The target is a bacterial glycosyl transferase family 1 domain-containing protein, and the binder is a nanobody. Each chain is numbered sequentially.

Target sequence: MSNYRPVKNAPDVVRIFKLINDKIPSRLVLIGDGPDAPYCLRLADELGLKDRTTFLGGQDMVETILCKADLFLLPSASEAFGLAALEAMACGVPVVGSIVGGLPELVKDGEVGYLEPIGNVNAMATRSLELLSDKSLHQRMAENARKLTVEKFDTADIVKQYYQFYQEVLSA

Starting binder sequence: QVQLVESGGGLVQAGGSLRLSCAASGFTFSFYNMAWYRQAPGKEREWVAAIGPNGSFTKYADSVKGRFTISRDNAKNTVYLQMNSLKPEDTAVYYCYVFDDEEYWGQGTQVTVSA

Predicted complex (target, then binder):
Amino acid sequence: MSNYRPVKNAPDVVRIFKLINDKIPSRLVLIGDGPDAPYCLRLADELGLKDRTTFLGGQDMVETILCKADLFLLPSASEAFGLAALEAMACGVPVVGSIVGGLPELVKDGEVGYLEPIGNVNAMATRSLELLSDKSLHQRMAENARKLTVEKFDTADIVKQYYQFYQEVLSA
Amino acid sequence: QVQLVESGGGLVQAGGSLRLSCAASGFTFSFYNMAWYRQAPGKEREWVAAIGPNGSFTKYADSVKGRFTISRDNAKNTVYLQMNSLKPEDTAVYYCYVFDDEEYWGQGTQVTVSA
């Protein structure tokens, strides 16, 4: 359930990537095996991105892949992506994602990445291009991301935050 | 069921101020991000501001930064939009918004700013 769930904006990552790649030739790595994966693959093909997109399906070693990335995109609304955002930050990878779930408490907007309204493909692409185009900004956000993860989100605190969210949702 | 009820709209002259309120029910308000959107006549609905569950995260569209302030009172299950230095371009129906597996919208409150 939590590794991939149909969400309203799952294909937005491909749309954002199109806008990025039009300006800065890039590669997209898609990780997941949920019901939206075939649609994302078709959309990538339709947008002429097939040769720039690698689909890895469901992966248990998500951290290994994340640590090689220049940028982590979380445009969809699933709260399950909060853990992935934390893993990306621990690798020093800036996050561009939506204002959803617990992301605002994890991703300090403007310091370790950017959060934009859900569905705003253009805003997320613009922020992504800023990060990919400015090495000093990228390095500063990467350093902030690692530092914030160590200082504010050690394992006990992270577990407590997610446990409280899940307990309230289940008891409601 | 999730319910969002906006209030506080009205007619105001340019340069004036209004405070919008959104009363929320049907979900655990203090766990959710809240947002304001607006829709001017003939235009698409656009995002205005968002606030995190405990109020420490806030973000604004560039067109309203420095003039609008979003806040929340979790004891009253209410989110606010303080709108200062209003411009005719701010004329729109303002909607309260929450996402909880689905998008939920209020019915909207009209704000009209006369020149």

All structures and binding outcomes here are computational estimates, derived from predicted interfaces; none has been measured.

## Variant 1: Asn33 to Phe

Problem: The binder's Asn33, in CDR1, packs against the target's Ile99, and its side chain hydrogen-bonds to the backbone of the target's Gly101. What happens when Phe takes its place?

Solution: Predicted affinity is much lower, so Asn33 stays in the parent sequence. The model finds no dependable placement for the variant, which leaves no new contacts to read. A likely reason is that Phe is larger than Asn and cannot replace its side-chain hydrogen bond.

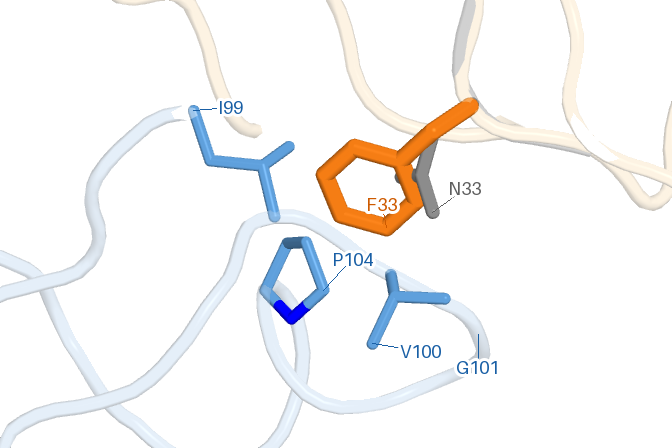
Asn33 to Phe, laid onto the earlier design's pose, with the old side chain in gray, the new one in orange and target residues Ile99, Val100, Gly101 and Pro104 in blue. In every panel, a dashed line is a polar contact in that particular model; the discussion ignores those that don't recur across predictions.

## Variant 2: Tyr97 to Phe

Problem: The binder's Tyr97, at the start of CDR3, makes only slight contact with the target's Ile118. The substitution to Phe removes one hydroxyl and keeps the ring. Does that matter?

Solution: It does: predicted binding is improved, and Phe97 joins the parent sequence. The new ring packs firmly against Ile118, while a salt bridge elsewhere, from the binder's Glu103 to the target's Lys8, disappears. The gain probably reflects a less polar ring suiting a greasy isoleucine, enough to outweigh the lost ion pair.

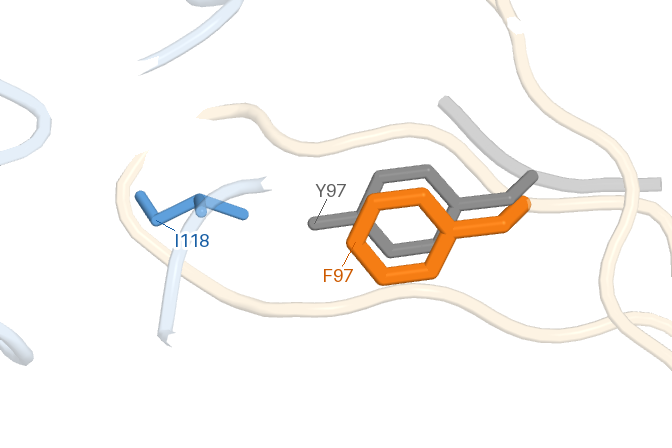
Tyr97 to Phe, beside target residue Ile118.

## Variant 3: Phe57 to Ile

Problem: In CDR2, the binder's Phe57 packs on three target residues: Ile99, Pro104 and Leu115. Can Ile, also hydrophobic but smaller and without a ring, do the same work?

Solution: The substitution is predicted to weaken binding greatly, and the parent sequence keeps Phe57. No reliable pose emerges for the variant. Hydrophobic character alone seems not to be enough here; the size or aromatic ring of Phe may be needed to cover all three neighbors.

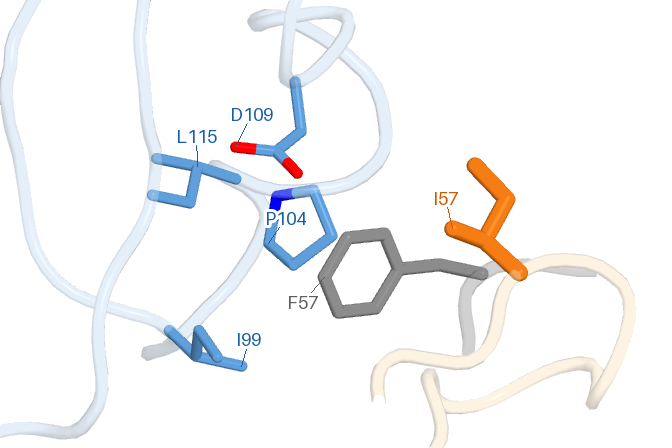
Phe57 to Ile, laid onto the earlier design's pose, with target residues Ile99, Pro104, Asp109 and Leu115.

## Variant 4: Lys59 to Tyr

Problem: The binder's Lys59, late in CDR2, forms salt bridges with the target's Asp109 and Glu116. It also packs on Asp109 and hydrogen-bonds through its side chain to the backbone of Leu115, although the target's like-charged Arg127 lies close by. What does Tyr do here?

Solution: Predicted affinity falls a long way, and Lys59 is retained. The model cannot settle the variant at the site with any confidence. Tyr is neutral, so the two target acids would lose their positive partner, which is the probable cause.

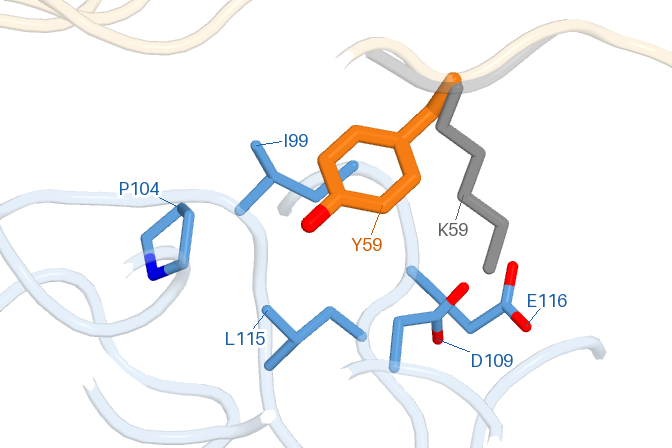
Lys59 to Tyr, laid onto the earlier design's pose, with target residues Ile99, Pro104, Asp109, Leu115 and Glu116.

## Variant 5: Asn33 to Gln

Problem: Return to Asn33, which in the current parent sequence packs on the target's Ile99 and Val100 and still hydrogen-bonds to the backbone of Gly101. Gln carries the same amide group on a longer side chain. Is it a fair substitute?

Solution: Predicted binding is sharply reduced, and the substitution is dropped. Again there is no trustworthy pose. Since Gln keeps the amide, the added length is the likelier culprit, which suggests that this position has little room to spare.

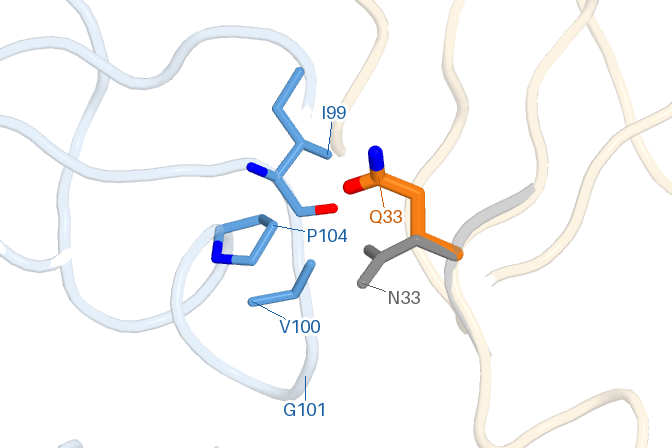
Asn33 to Gln, laid onto the earlier design's pose, with target residues Ile99, Val100, Gly101 and Pro104.

## Variant 6: Asn54 to Leu

Problem: The binder's Asn54, in CDR2, just grazes the target's Glu105. What follows from putting Leu there?

Solution: This variant is predicted to bind less well than the parent sequence, which therefore keeps Asn54. Leu54 actually makes more contact, packing against Glu105. A plausible reading is that a greasy side chain gains little from lying against a charged one.

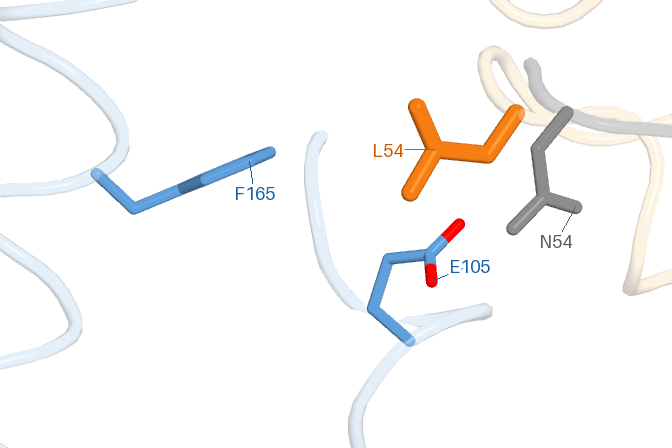
Asn54 to Leu, with target residues Glu105 and Phe165.

## Variant 7: Asn33 to His

Problem: His is polar, like Asn, but has a ring. Can it take over Asn33's packing on the target's Ile99 and Val100 and its hydrogen bond to the backbone of Gly101?

Solution: Predicted affinity is far lower, and Asn33 remains. The variant has no confidently modelled interface. Phe, Gln and His are all larger than Asn, so limited space is one explanation that fits all three results.

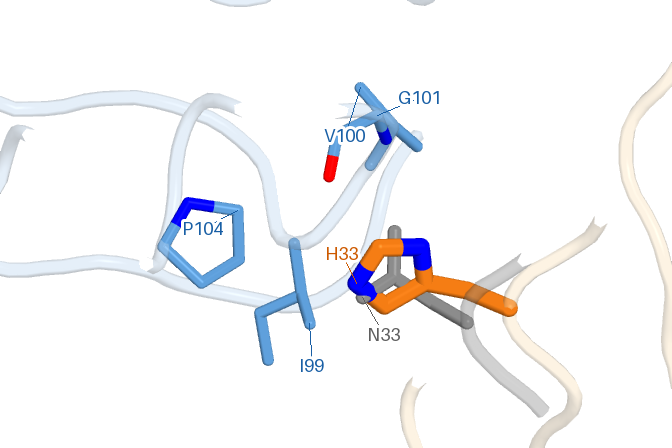
Asn33 to His, with target residues Ile99, Val100, Gly101 and Pro104.

## Variant 8: Ala50 to Val

Problem: The binder's Ala50, at the start of CDR2, packs its small side chain on the target's Ile99. Val is also hydrophobic and only slightly larger. Does the extra bulk help or hurt?

Solution: The substitution is predicted to weaken binding severely, so Ala50 stays. The model offers no believable pose from which to read contacts. Val suits Ile99 chemically, so its added bulk is the more likely problem.

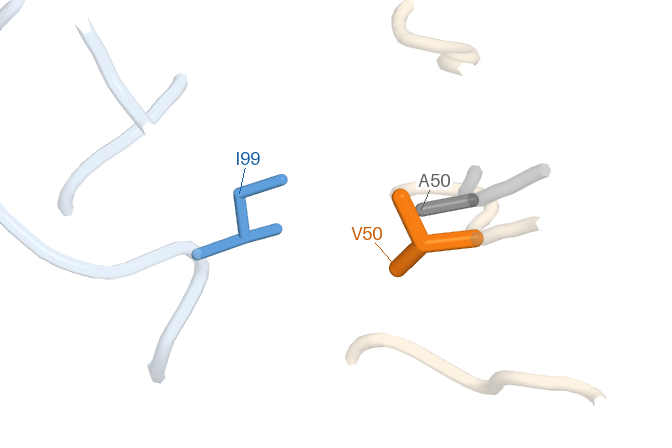
Ala50 to Val, with target residue Ile99.

## Variant 9: Phe57 to Val

Problem: Phe57 still packs on the target's Ile99, Pro104 and Leu115. Val is smaller than both Phe and the Ile tried earlier. How does it fare?

Solution: Predicted binding is again much reduced, and Phe57 is kept. As with Ile, the variant yields no dependable pose. Both replacements are hydrophobic, but both are smaller than Phe and lack its ring, which probably explains the shared result.

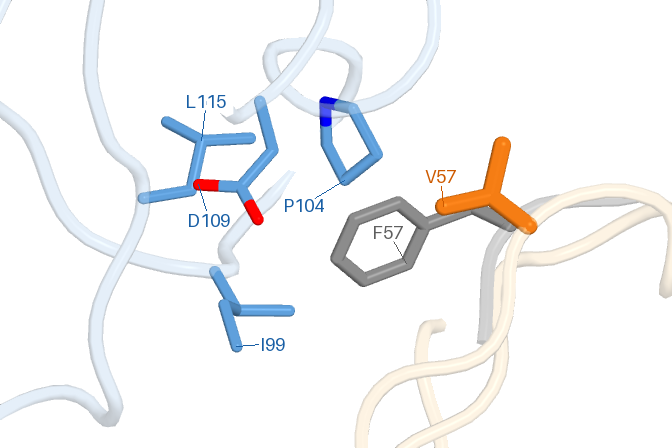
Phe57 to Val, laid onto the earlier design's pose, with target residues Ile99, Pro104, Asp109 and Leu115.

## Variant 10: Glu103 to Tyr

Problem: In the parent sequence, the binder's Glu103, in CDR3, has only a faint contact with the target's Lys8. The substitution to Tyr trades a negative charge for an aromatic ring with a hydroxyl. Which is the better choice?

Solution: Tyr is: predicted affinity is higher, and Tyr103 is carried forward alongside Phe97. Its modelled contacts are light touches on the target's Asn9, Ile118 and Gly119. They are too slight to explain the gain fully, though a side chain both aromatic and polar does suit such mixed neighbors.

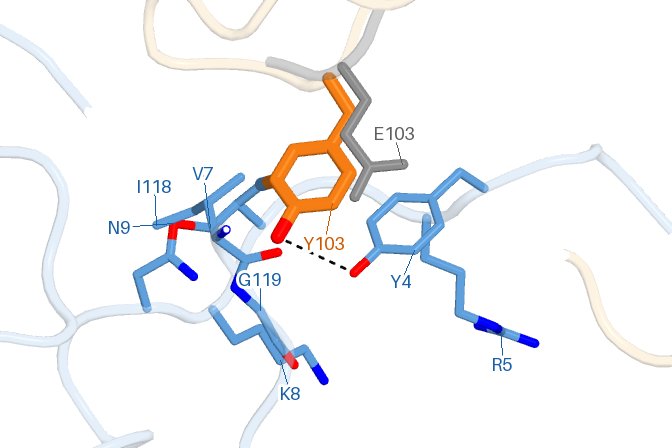
Glu103 to Tyr, with nearby target residues including Lys8, Asn9, Ile118 and Gly119.

## Variant 11: Phe99 to Tyr

Problem: The binder's Phe99, in the middle of CDR3, packs on the target's Val7, Val100 and Ile118. What does an added hydroxyl do among these hydrophobic residues?

Solution: Very little: predicted binding is essentially unchanged, and the parent sequence keeps Phe99. Tyr99 still packs on Val100 and Ile118 but no longer on Val7. The retained ring probably preserves most of what matters.

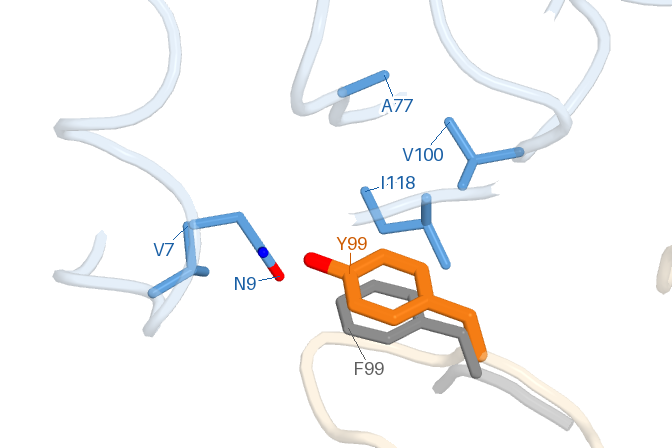
Phe99 to Tyr, with target residues Val7, Asn9, Ala77, Val100 and Ile118.

## Variant 12: Tyr103 to Phe

Problem: Tyr103 lightly touches the target's Asn9, Ile118 and Gly119. Is its hydroxyl useful, or would the plain ring of Phe serve better?

Solution: Predicted affinity is lower with Phe, so Tyr103 stays. Phe103 packs more fully on Ile118 but loses its touches on Asn9 and Gly119. The hydroxyl, the only group removed, seems to be worth keeping, perhaps because it suits polar Asn9.

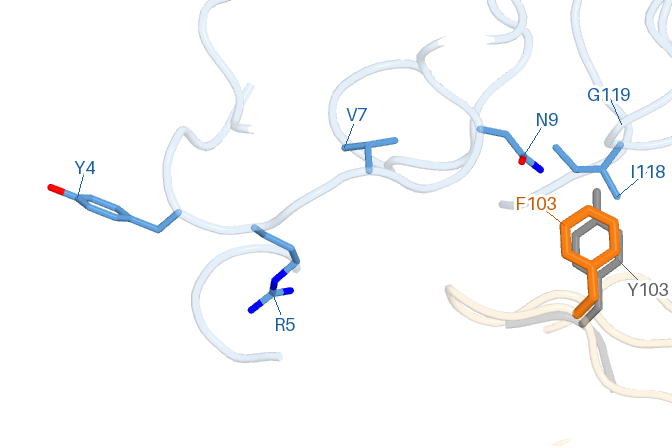
Tyr103 to Phe, with nearby target residues including Val7, Asn9, Ile118 and Gly119.

## Variant 13: Glu102 to Asp

Problem: The binder's Glu102, in CDR3, has no steady contact with the target. Asp keeps the negative charge on a shorter side chain. Does the change register?

Solution: Predicted binding is about the same, and Glu102 is retained. Asp102 has no lasting target contact either, which fits the flat result.

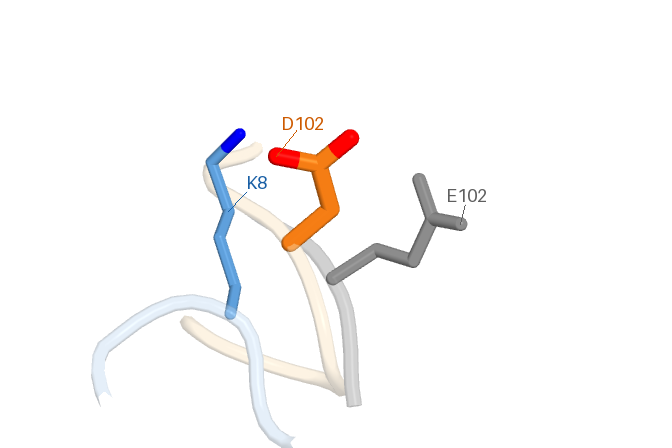
Glu102 to Asp, with target residue Lys8.

## Variant 14: Phe99 to Met

Problem: Phe99 packs on the target's Val7, Val100 and Ile118. Met is hydrophobic too, but flexible and not aromatic. Can it replace Phe?

Solution: This substitution is predicted to weaken binding greatly and is not kept. Met99 packs on Lys8 and Ile118, giving up both valines. Because Tyr is tolerated here and Met is not, the aromatic ring is probably the feature that counts.

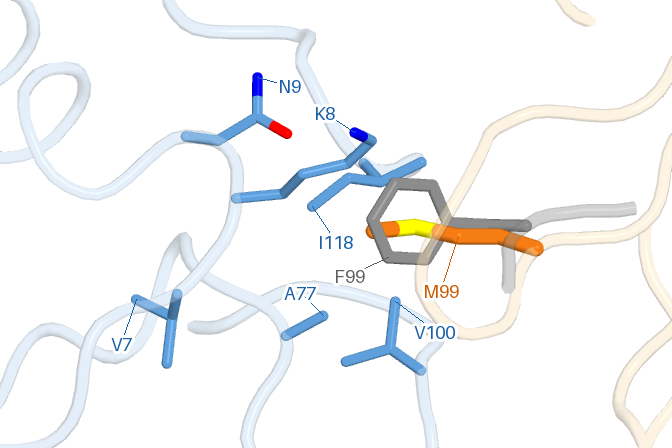
Phe99 to Met, with target residues including Val7, Lys8, Val100 and Ile118.

## Variant 15: Pro53 to Arg

Problem: The binder's Pro53, in CDR2, makes no steady contact with the target. Arg brings a long side chain with a positive charge. What does it find?

Solution: The variant is predicted to strengthen binding, and Arg53 enters the parent sequence with Phe97 and Tyr103. It forms a salt bridge with the target's Glu105. Attraction between opposite charges, where Pro offered nothing, is the natural explanation.

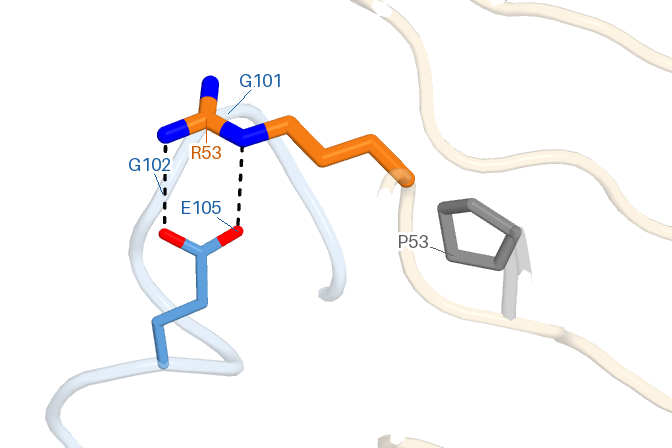
Pro53 to Arg, with target residues Gly101, Gly102 and Glu105.

## Variant 16: Glu102 to Asp, with Arg53 present

Problem: The same substitution is tried in the updated parent sequence, where Glu102 still has no steady target contact. Does the new background change the answer?

Solution: Predicted affinity is again about level, and Glu102 stays. This time the model does show new contacts: Asp102 forms a salt bridge with the target's Lys8, and the binder's Arg53 packs on Glu105. Why these bring no predicted benefit is not clear from the contacts.

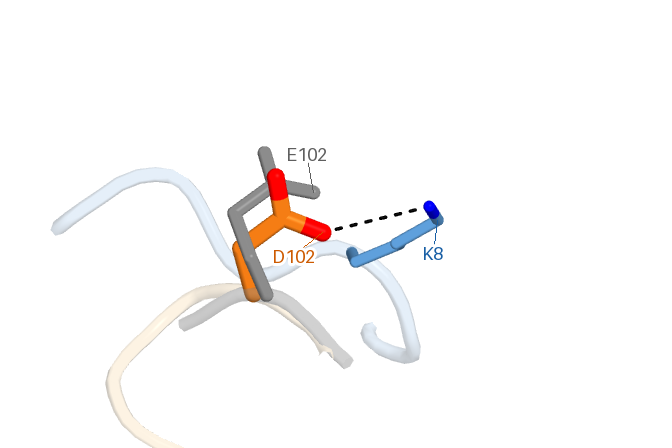
Glu102 to Asp, with target residue Lys8.

## Variant 17: Phe31 to Asn

Problem: The binder's Phe31, in CDR1, has no steady contact with the target. Does replacing it with small, polar Asn alter binding?

Solution: No real difference is predicted, and Phe31 remains. Asn31 also makes no steady contact, so the position appears to sit outside the working interface.

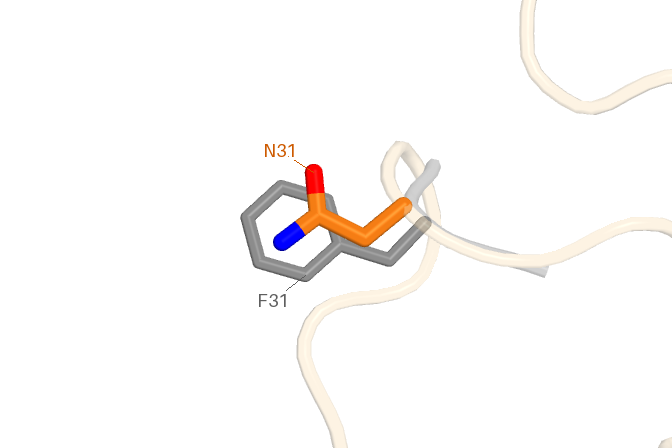
Phe31 to Asn, with no target residue close enough to be drawn.

## Variant 18: Ala50 to Trp

Problem: Ala50 packs on the target's Ile99. Trp is far larger and could reach more of the surface. Is that reach worth its bulk?

Solution: Predicted binding is much reduced, and Ala50 is kept. Trp50 does pack on Ile99, Pro117 and Ile118, but the binder's Phe57 loses its packing on Leu115 and Tyr103 loses its packing on Ile118. The large side chain probably displaces better-suited neighbors.

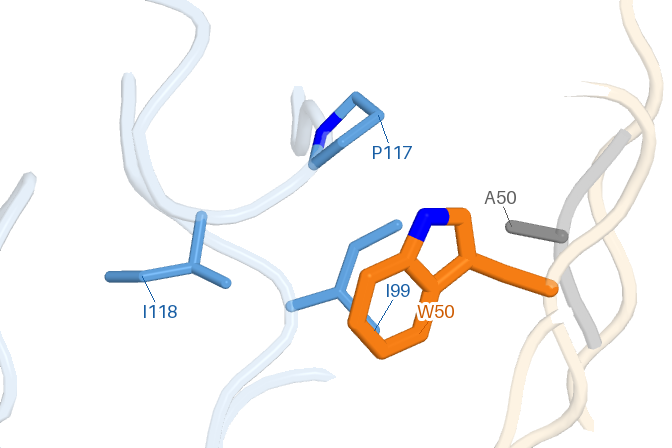
Ala50 to Trp, with target residues Ile99, Pro117 and Ile118.

## The final sequence

The best design is the parent sequence as it now stands, with Phe97, Tyr103 and Arg53. Its predicted affinity is far higher than that of the starting binder.

Final binder sequence: QVQLVESGGGLVQAGGSLRLSCAASGFTFSFYNMAWYRQAPGKEREWVAAIGRNGSFTKYADSVKGRFTISRDNAKNTVYLQMNSLKPEDTAVYYCFVFDDEYYWGQGTQVTVSA

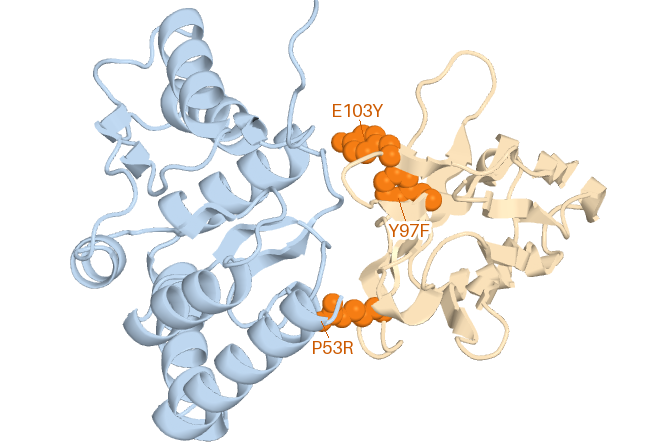
The whole final complex, with the target in pale blue, the binder in pale orange and the side chains that differ from the start as orange spheres.

## What this target wants from a binder

The predictions favor a binder that meets the target's hydrophobic patch with well-fitted side chains and its acidic residues with positive charge. Near Ile99, positions 33 and 50 favor the compact Asn and Ala; every larger replacement tried is predicted to bind far worse. Position 57 favors Phe over smaller aliphatic side chains against Ile99, Pro104 and Leu115.

In CDR3, position 97 favors Phe against Ile118. Position 99 favors an aromatic ring, with Phe and Tyr about equal and Met much poorer. Position 103 favors Tyr over both Glu and Phe; in the final model it hydrogen-bonds to Asn9 and packs on Lys8, Asn9 and Ile118.

For charge, Lys59 suits Asp109 and Glu116, and Arg53 suits Glu105, whereas Leu54 beside that same Glu105 is predicted to be a step down. Positions 31 and 102 look permissive to the changes tried. What the predictions advise against is bulk at 33 or 50, loss of the ring at 57 or 99, loss of the positive charge at 59, and the assumption that more contact always means stronger binding: Leu54, Phe103 and Trp50 all gain packing, yet all are predicted to bind less well.